# Nanobody substitutions at the surface of ribosomal protein bL21

A phenylalanine projecting from a strand of large ribosomal subunit protein bL21 marked the target site, with aliphatic side chains, a glutamine and lysines nearby. Every structure here was computed, and every binding outcome was inferred from those models without measurement.

Target sequence: MYAIIETGGKQYKVQEGDVLKVEKLKADVDSVVKIDKVLAISSDDGFVVGKPYVDGAYVEAKVLEHAKDKKIIVFTYKSKTGYHRKLGHRQWYTKIQITKIAK

Starting nanobody: EVQLLESGGGEVQPGGSLRLSCAASGFTVSDSFMSWYRQAPGKQREWVSVITPDGITLYAESVKGRFTISRDNAKNTLYLQMSSLRAEDTAVYYCAKYDIDGPRQETRDPDYWGQGTLVTVKP

Folding the sequences together gives this model.
């Protein structure tokens, strides 16, 4: 069973057991969150698409951590370390594990 | 007026490949959920694959790893690349569109269908 969910303005393909990074959630580490913006579900019973969301469907996910992305330096020179500074941004994310997909 | 026109069907040997095309007009392919369905002789029509506006793809378990859905936004065209074809893949293949901008409804069926293109995998 796969679902397409929406959280933080982005879409994700998920199945139970998946570990993925999503836009930061306002939930404590080790808590379980419910994501009810489910756009589509693929299962043994077929395929359904919401208009815009599948009624009664949700995903439960355990919050594993909140962190910033690693920044990979775009330009690395053996002799010129100052030229590779990228302004901005380590973006916050929340790592979650999908524990349940319900429809 | 939404129109969907499938092409690329034909006869192929087991293990062979085909690419199906679906030329769309009356809407922008990348703004919609787009699907392929198929109907084998004597069977109900079944879902094969979907691509979302964000480019996320899902596949029926029977075709996963063998079929690839894609689109060309400049040509407003949906594709299904089929490989490692088997006799059980013999069917009429349909392009389908879900209308996410229309009146809110609980239906899960596609809102628009093409006329289909026949794929025959010979023994």
């Amino acid at each position: 069973m796969y679902a397409i969910i929406e959280t933080g303005g982005k879409q994700y393909k998920v199945q139970e057991g998946d570990v993925l990074k999503v836009e930061k959630l306002k939930a404590d580490v080790d808590s379980v969150v419910k994501i009810d913006k489910v756009l589509a579900i693929s299962s043994d019973d077929g395929f359904v698409v919401g208009k815009p969301y599948v009624d009664g469907a949700y995903v439960e996910a355990k919050v594993l951590e909140h962190a910033k992305d690693k920044k990979i330096i775009v330009f690395t020179y053996k002799s010129k370390t100052g030229y590779h500074r990228k302004l901005g941004h380590r973006q916050w994310y929340t790592k979650i594990q999908i524990t349940k997909i319900a429809k | 007026e939404v129109q969907l026109l499938e092409s690329g069907g034909g006869e192929v040997q087991p293990g062979g490949s085909l690419r199906l095309s679906c030329a769309a007009s009356g809407f922008t392919v990348s703004d919609s959920f787009m699907s392929w369905y198929r109907q084998a002789p004597g069977k109900q029509r079944e879902w094969v694959s979907v691509i979302t506006p964000d480019g996320i793809t899902l596949y029926a378990e029977s075709v996963k790893g063998r079929f690839t859905i894609s689109r060309d936004n400049a040509k407003n065209t949906l594709y299904l690349q089929m490989s490692s074809l088997r006799a059980e893949d013999t069917a009429v293949y349909y392009c389908a569109k879900y209308d996410i901008d229309g009146p809110r409804q609980e239906t899960r069926d596609p809102d628009y269908w093409g006329q289909g293109t026949l794929v025959t995998v010979k023994p």

Numbering is sequential along each chain and follows no antibody scheme. Residues belong to the nanobody unless marked as the target's.

Initially, that phenylalanine, target F47, lay against framework W47, V50 of CDR2 and Y98 of CDR3. CDR2 also covered target I4, Q11 and K13, while F33 of CDR1 met target L39 and V49. Each round modified the baseline, the best design so far, which stayed in place unless a variant improved on it.

## 1. I56->Y

The CDR2 substitution I56->Y was predicted to destabilize the complex. I56 had rested against target I4, Q11, Y12 and K13, and the variant could not be placed reliably. An aromatic ring may have been too bulky for this patch.

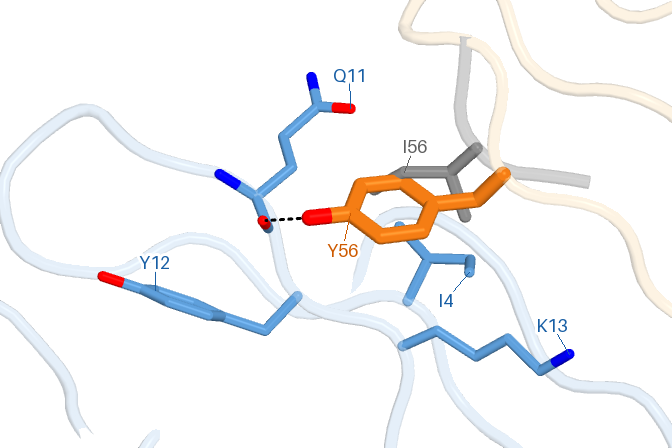
I56->Y beside target I4, Q11, Y12 and K13, with the old side chain gray, the new one orange and target residues blue. Throughout, dashed lines are the polar contacts of just the one model drawn; the text follows the consensus of the predictions, so the two can differ.

## 2. S35->Y and R104->M

Together, S35->Y and R104->M lowered predicted stability. S35 in CDR1 had grazed target F47, and R104 in CDR3 had leaned on target P52. Tyrosine may have crowded the interface, but no dependable model emerged and neither substitution was isolated.

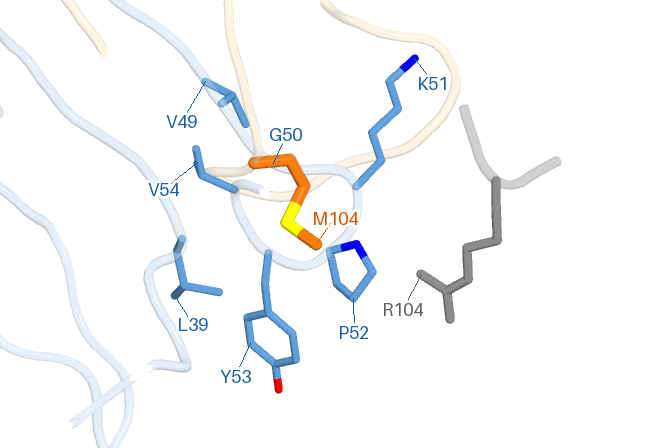
R104->M, overlaid on the earlier pose, near target K51 and P52.

## 3. F33->L and T52->S

Destabilization was predicted for F33->L with T52->S. F33 had contacted target L39 and V49, while T52 had hydrogen-bonded to target Q11. Both replacements offered less nonpolar surface, a possible reason why the binding mode became uncertain.

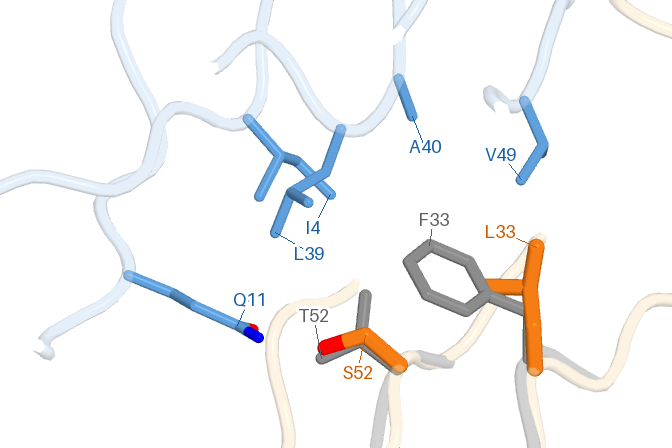
F33->L and T52->S, overlaid on the earlier pose, with target Q11, L39 and V49.

## 4. D54->S and D111->Y

D54->S with D111->Y left predicted stability about unchanged. S54 hydrogen-bonded to target Q11, which D54 had simply touched, but Y111 gave up the salt bridge to target K51. Elsewhere, L58 reached target F47 and T107 formed a backbone hydrogen bond with target V49. Gains and losses may have cancelled, and the baseline stood.

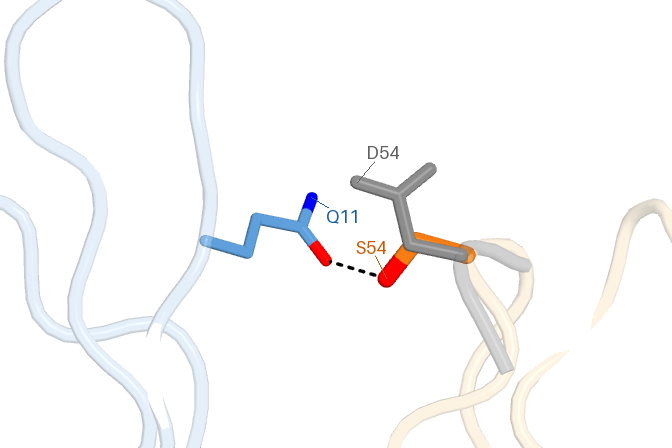
D54->S beside target Q11.

## 5. I56->F and E106->Y

The pair I56->F and E106->Y was predicted to destabilize the complex. It removed an acid from near target D55, in principle a benefit, but again put a ring where isoleucine had met target I4 and Y12. No reliable arrangement resulted, consistent with crowding at position 56.

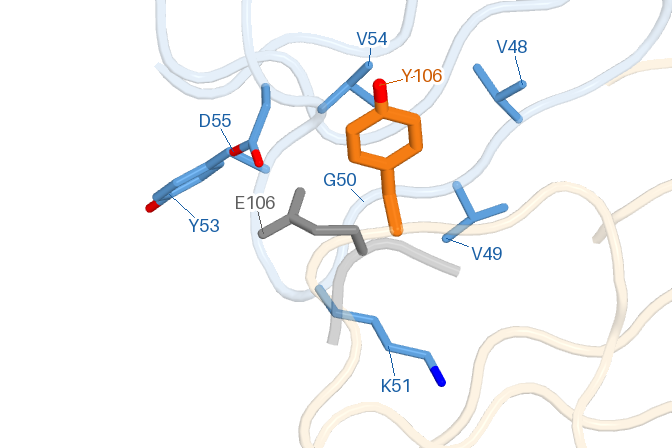
E106->Y, overlaid on the earlier pose, near target V48, V54 and D55.

## 6. I56->V

On its own, I56->V was predicted to stabilize the complex greatly, and the variant became the baseline. Valine, one carbon smaller, kept the contacts with target I4, Q11, Y12 and K13. T57 lost its backbone hydrogen bond to target K13, but D54 gained one to target Q11. In CDR3, E106 met target V48 and T107 paired with the backbone of target V49. The smaller side chain apparently let both loops settle more favorably.

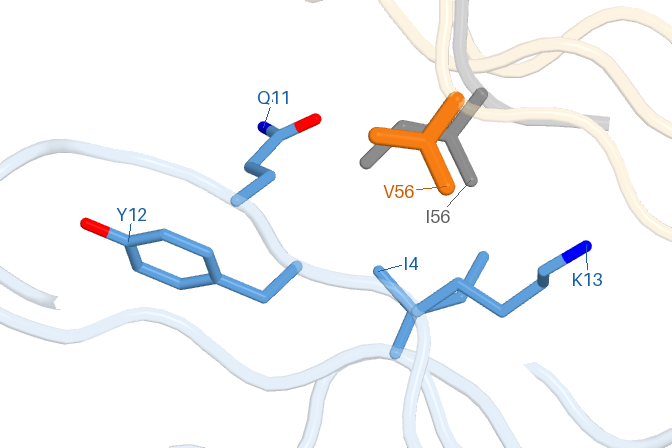
I56->V against target I4, Q11, Y12 and K13.

## 7. F33->Y and R104->N

Combining F33->Y with R104->N sharply reduced predicted stability. In the new baseline, F33 touched target L39, and R104 lay against target K51 despite their like charges. The variant had no trustworthy placement, perhaps because the added hydroxyl faced a nonpolar patch, although N104 may have contributed.

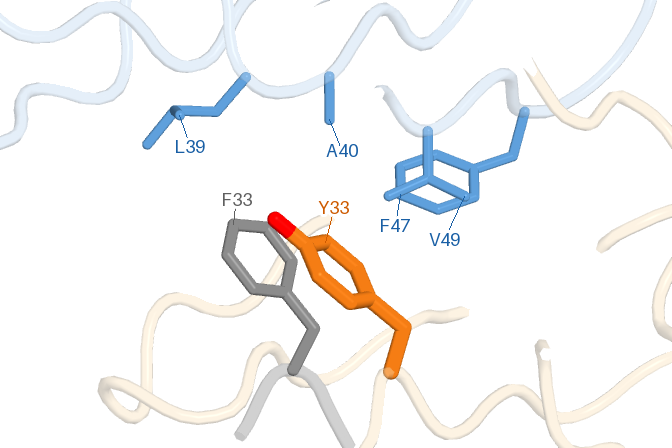
F33->Y near target L39, F47 and V49.

## 8. S35->Y and V56->I

S35->Y with V56->I was predicted to destabilize the complex severely, leaving its geometry unresolved. Restoring isoleucine beside target I4 and K13 undid round 6, which could explain much of the loss. Any further cost of tyrosine near target F47 could not be separated.

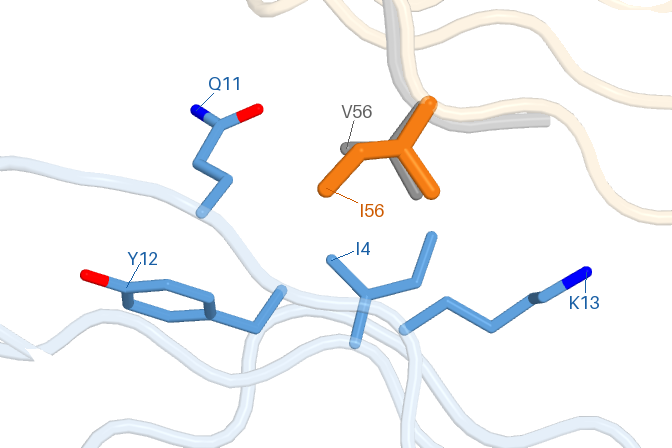
V56->I, overlaid on the earlier pose, with target I4, Q11, Y12 and K13.

## 9. D54->E and R104->P

With D54->E and R104->P, predicted stability fell steeply. D54 had hydrogen-bonded with target Q11, and R104 had touched target K51. A longer acid might have disturbed CDR2, or proline might have constrained CDR3, but the model was too uncertain to tell.

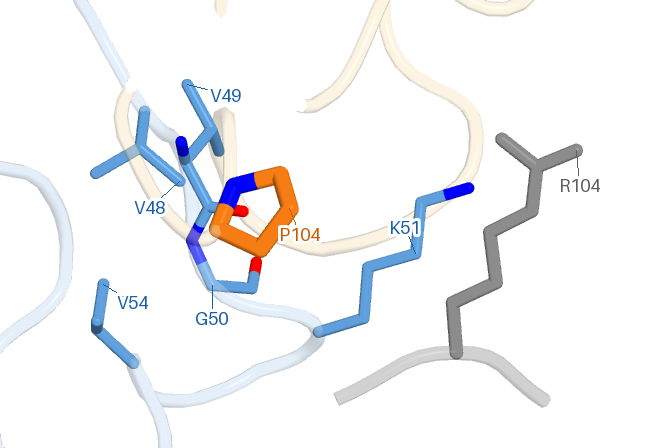
R104->P, overlaid on the earlier pose, near target V49, G50 and K51.

## 10. D54->N and D99->A

D54->N and D99->A were jointly predicted to destabilize the complex strongly. A99 preserved the backbone hydrogen bond to target K51. N54 still bonded to target Q11, but no longer through either backbone. T52 lost target I4 and Q11, and F33 lost target L39, suggesting a wider shift that the restored bond from T57 to target K13 did not offset.

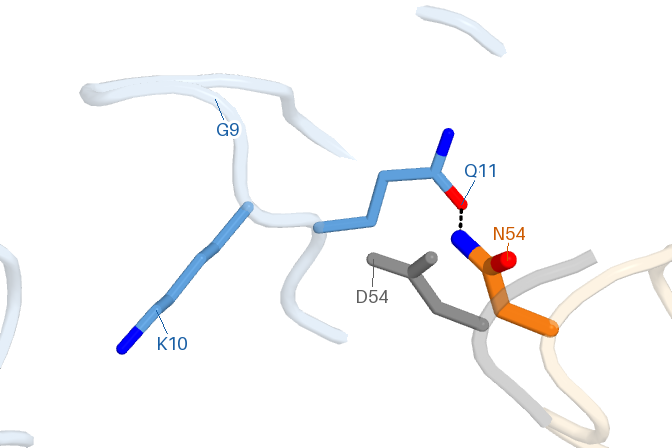
D54->N beside target G9, K10 and Q11.

## 11. R104->G and Q105->G

The double substitution R104->G and Q105->G was predicted to stabilize the complex and was carried forward. Position 105 retained its backbone hydrogen bond with the backbone of target K51, and G104 now bonded in the same way. Removing arginine probably relieved repulsion from that lysine, while glycine's flexibility may have helped the main chains align.

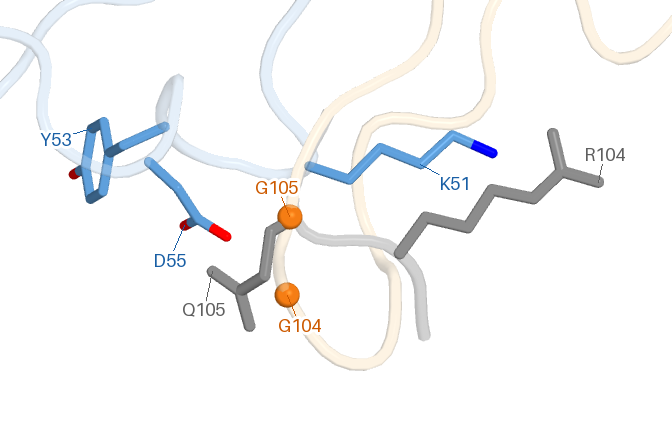
R104->G and Q105->G with target K51, Y53 and D55.

## 12. V56->Q and G104->W

Introducing V56->Q and G104->W caused a large predicted destabilization. A longer, polar side chain replaced the valine beside target I4, and a bulky one replaced the glycine bonded to target K51. Either could explain the absence of a credible bound structure.

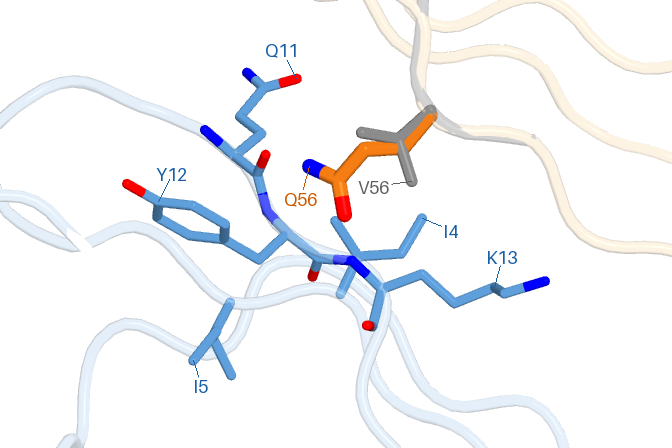
V56->Q, overlaid on the earlier pose, near target I4, Q11 and K13.

## 13. F33->L and I100->V

F33->L with I100->V made the modelled complex far less stable, and its orientation was uncertain. F33 had contacted target L39, whereas I100 had only skimmed target V49 through P52. Loss of the ring was the likelier cause, though it was not tested alone.

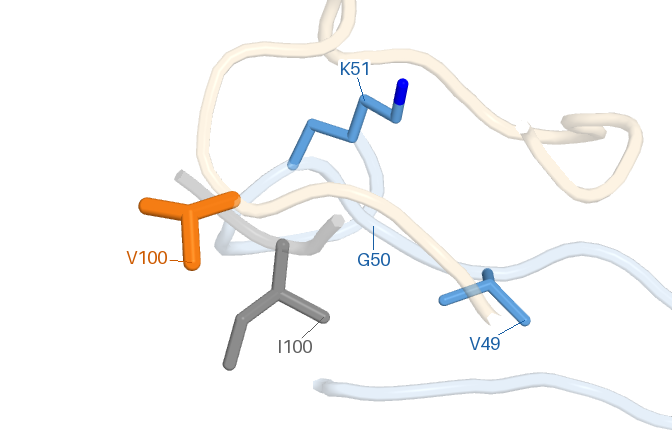
I100->V, overlaid on the earlier pose, near target V49, G50 and K51.

## 14. P53->N and L58->M

In CDR2, P53->N and L58->M were predicted to stabilize the complex, and both entered the baseline. N53 hydrogen-bonded to target Q11, which proline had scarcely reached. The longer, flexible M58 kept leucine's contacts with target Y2, I4 and K13 and extended to target S42 and F47. Together these gains apparently outweighed the loss of D54's hydrogen bonds with target Q11 and of V56's contact with target Y12.

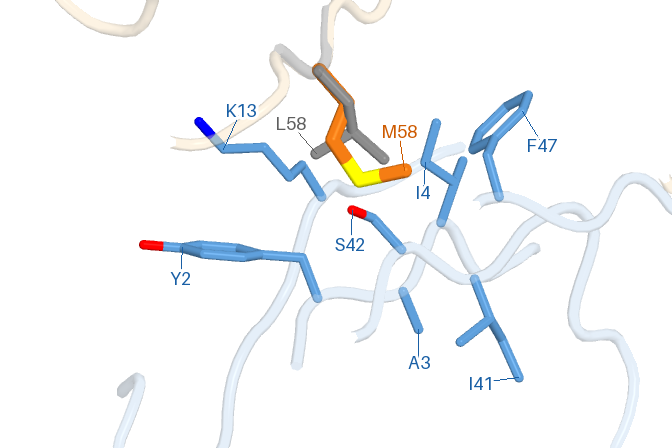
L58->M among target Y2, I4, K13, S42 and F47.

## 15. M58->W and E106->I

For M58->W with E106->I, the prediction was a severe destabilization. M58 had spanned target Y2 and F47, while E106 had touched target V48 and V54 and formed a salt bridge with target K103. Excess bulk and lost charge were both plausible causes, but the new contacts could not be established.

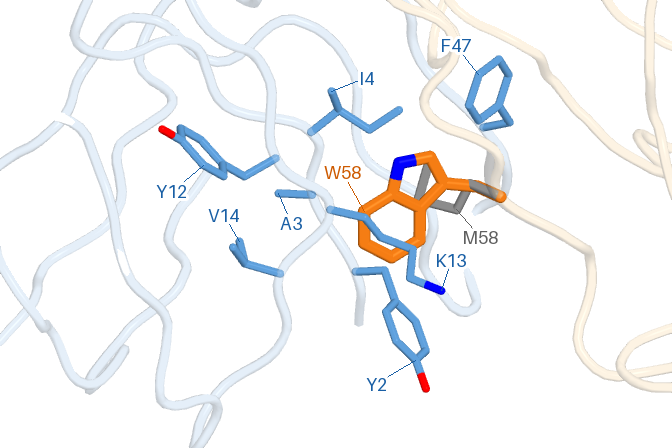
M58->W, overlaid on the earlier pose, near target Y2, I4, K13 and F47.

## 16. D54->E and E106->Y

D54->E with E106->Y was predicted to be roughly neutral and was not retained. E54 added a hydrogen bond to the backbone of target Q11. Y106 stayed against target V48 and V54 but lost the salt bridge to target K103, possibly an even trade.

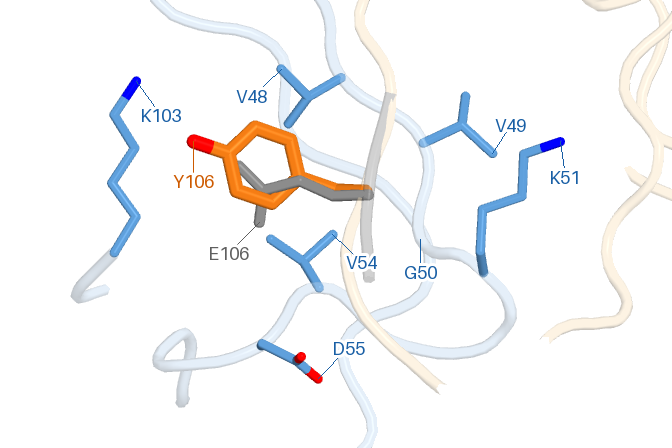
E106->Y with target V48, V54 and K103.

## 17. D54->E and I100->G

Pairing D54->E with I100->G made little difference to predicted stability, so the baseline remained. E54 again bonded to the backbone of target Q11, while E106 lost contact with target V48. G100, like isoleucine, only brushed target K51 and P52, suggesting that this side chain contributed little.

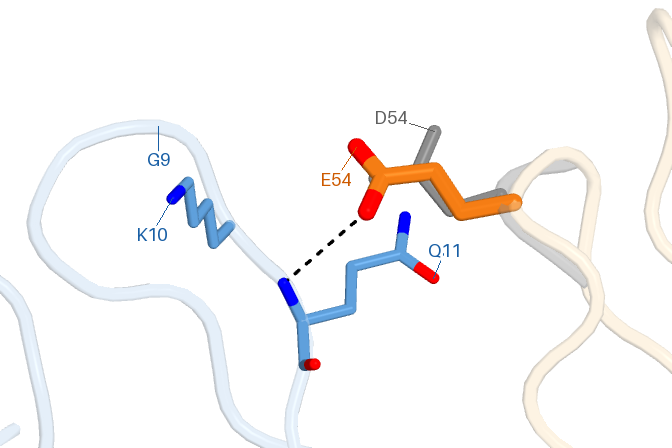
D54->E beside target G9, K10 and Q11.

## 18. P103->Y

P103->Y was predicted neither to stabilize nor to destabilize the complex appreciably, and was set aside. Both residues made only glancing contact with target K51, so this CDR3 position probably lay too far out for the ring to matter.

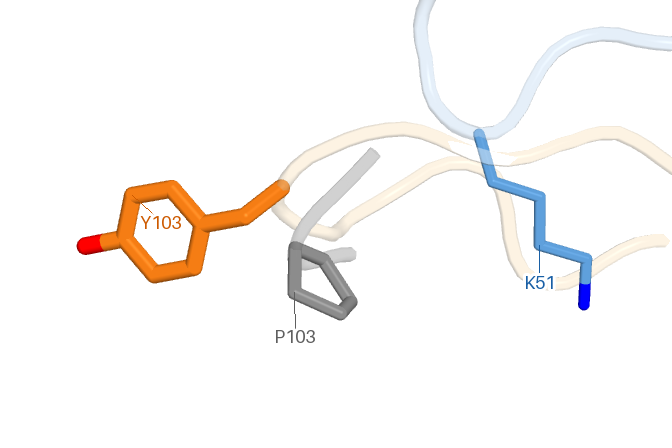
P103->Y near target K51.

## 19. F33->L and R108->D

F33->L with R108->D was predicted to destabilize the complex. L33 kept target V49 but lost target L39. R108 had hydrogen-bonded to the backbone of target D45 and lain against target V48, whereas the shorter D108 merely grazed target F47 and V48. Either loss could have contributed.

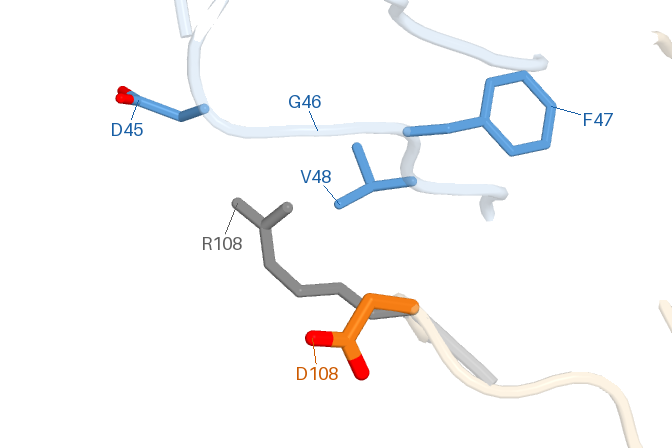
R108->D near target D45, F47 and V48.

## The resulting design and the target's preferences

The best design came from round 14 and carried P53->N, I56->V, L58->M, R104->G and Q105->G. Its interface was modelled with confidence, and its complex was predicted to be far more stable than the starting one.

Final nanobody: EVQLLESGGGEVQPGGSLRLSCAASGFTVSDSFMSWYRQAPGKQREWVSVITNDGVTMYAESVKGRFTISRDNAKNTLYLQMSSLRAEDTAVYYCAKYDIDGPGGETRDPDYWGQGTLVTVKP

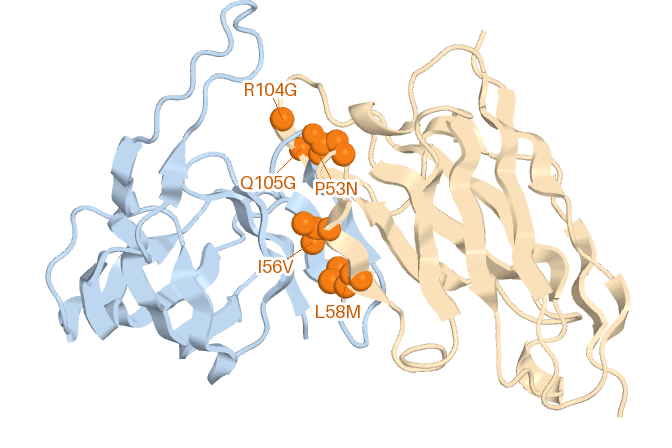
The final complex, with the target pale blue, the nanobody pale orange and side chains that differ from the start as orange spheres.

The predictions favored a closely fitted nonpolar center. W47, V50 and Y98 surrounded target F47, although they were never varied. The clearest preference was for small, nonpolar valine at position 56, against target I4 and K13. Flexible M58, reaching target F47, was favored together with N53, which joined T52 in hydrogen bonding to target Q11. F33 covered target L39 and V49, and every variant replacing it fared worse, though each carried a second substitution.

In CDR3, the models favored backbone pairing with target V49 and K51, through T107 and the glycines at 104 and 105. Around it, E106 and D111 formed salt bridges with target K103 and K51, and R108 reached the backbone of target D45. Each salt bridge was lost in a variant without net predicted cost, and positions 100 and 103 appeared peripheral.

The predictions argued against aromatic residues at 56 and, less certainly because the substitutions were paired, against tyrosine at 35, glutamine at 56, tryptophan at 58, aspartate at 108 and a bulky or positive side chain at 104 beside target K51.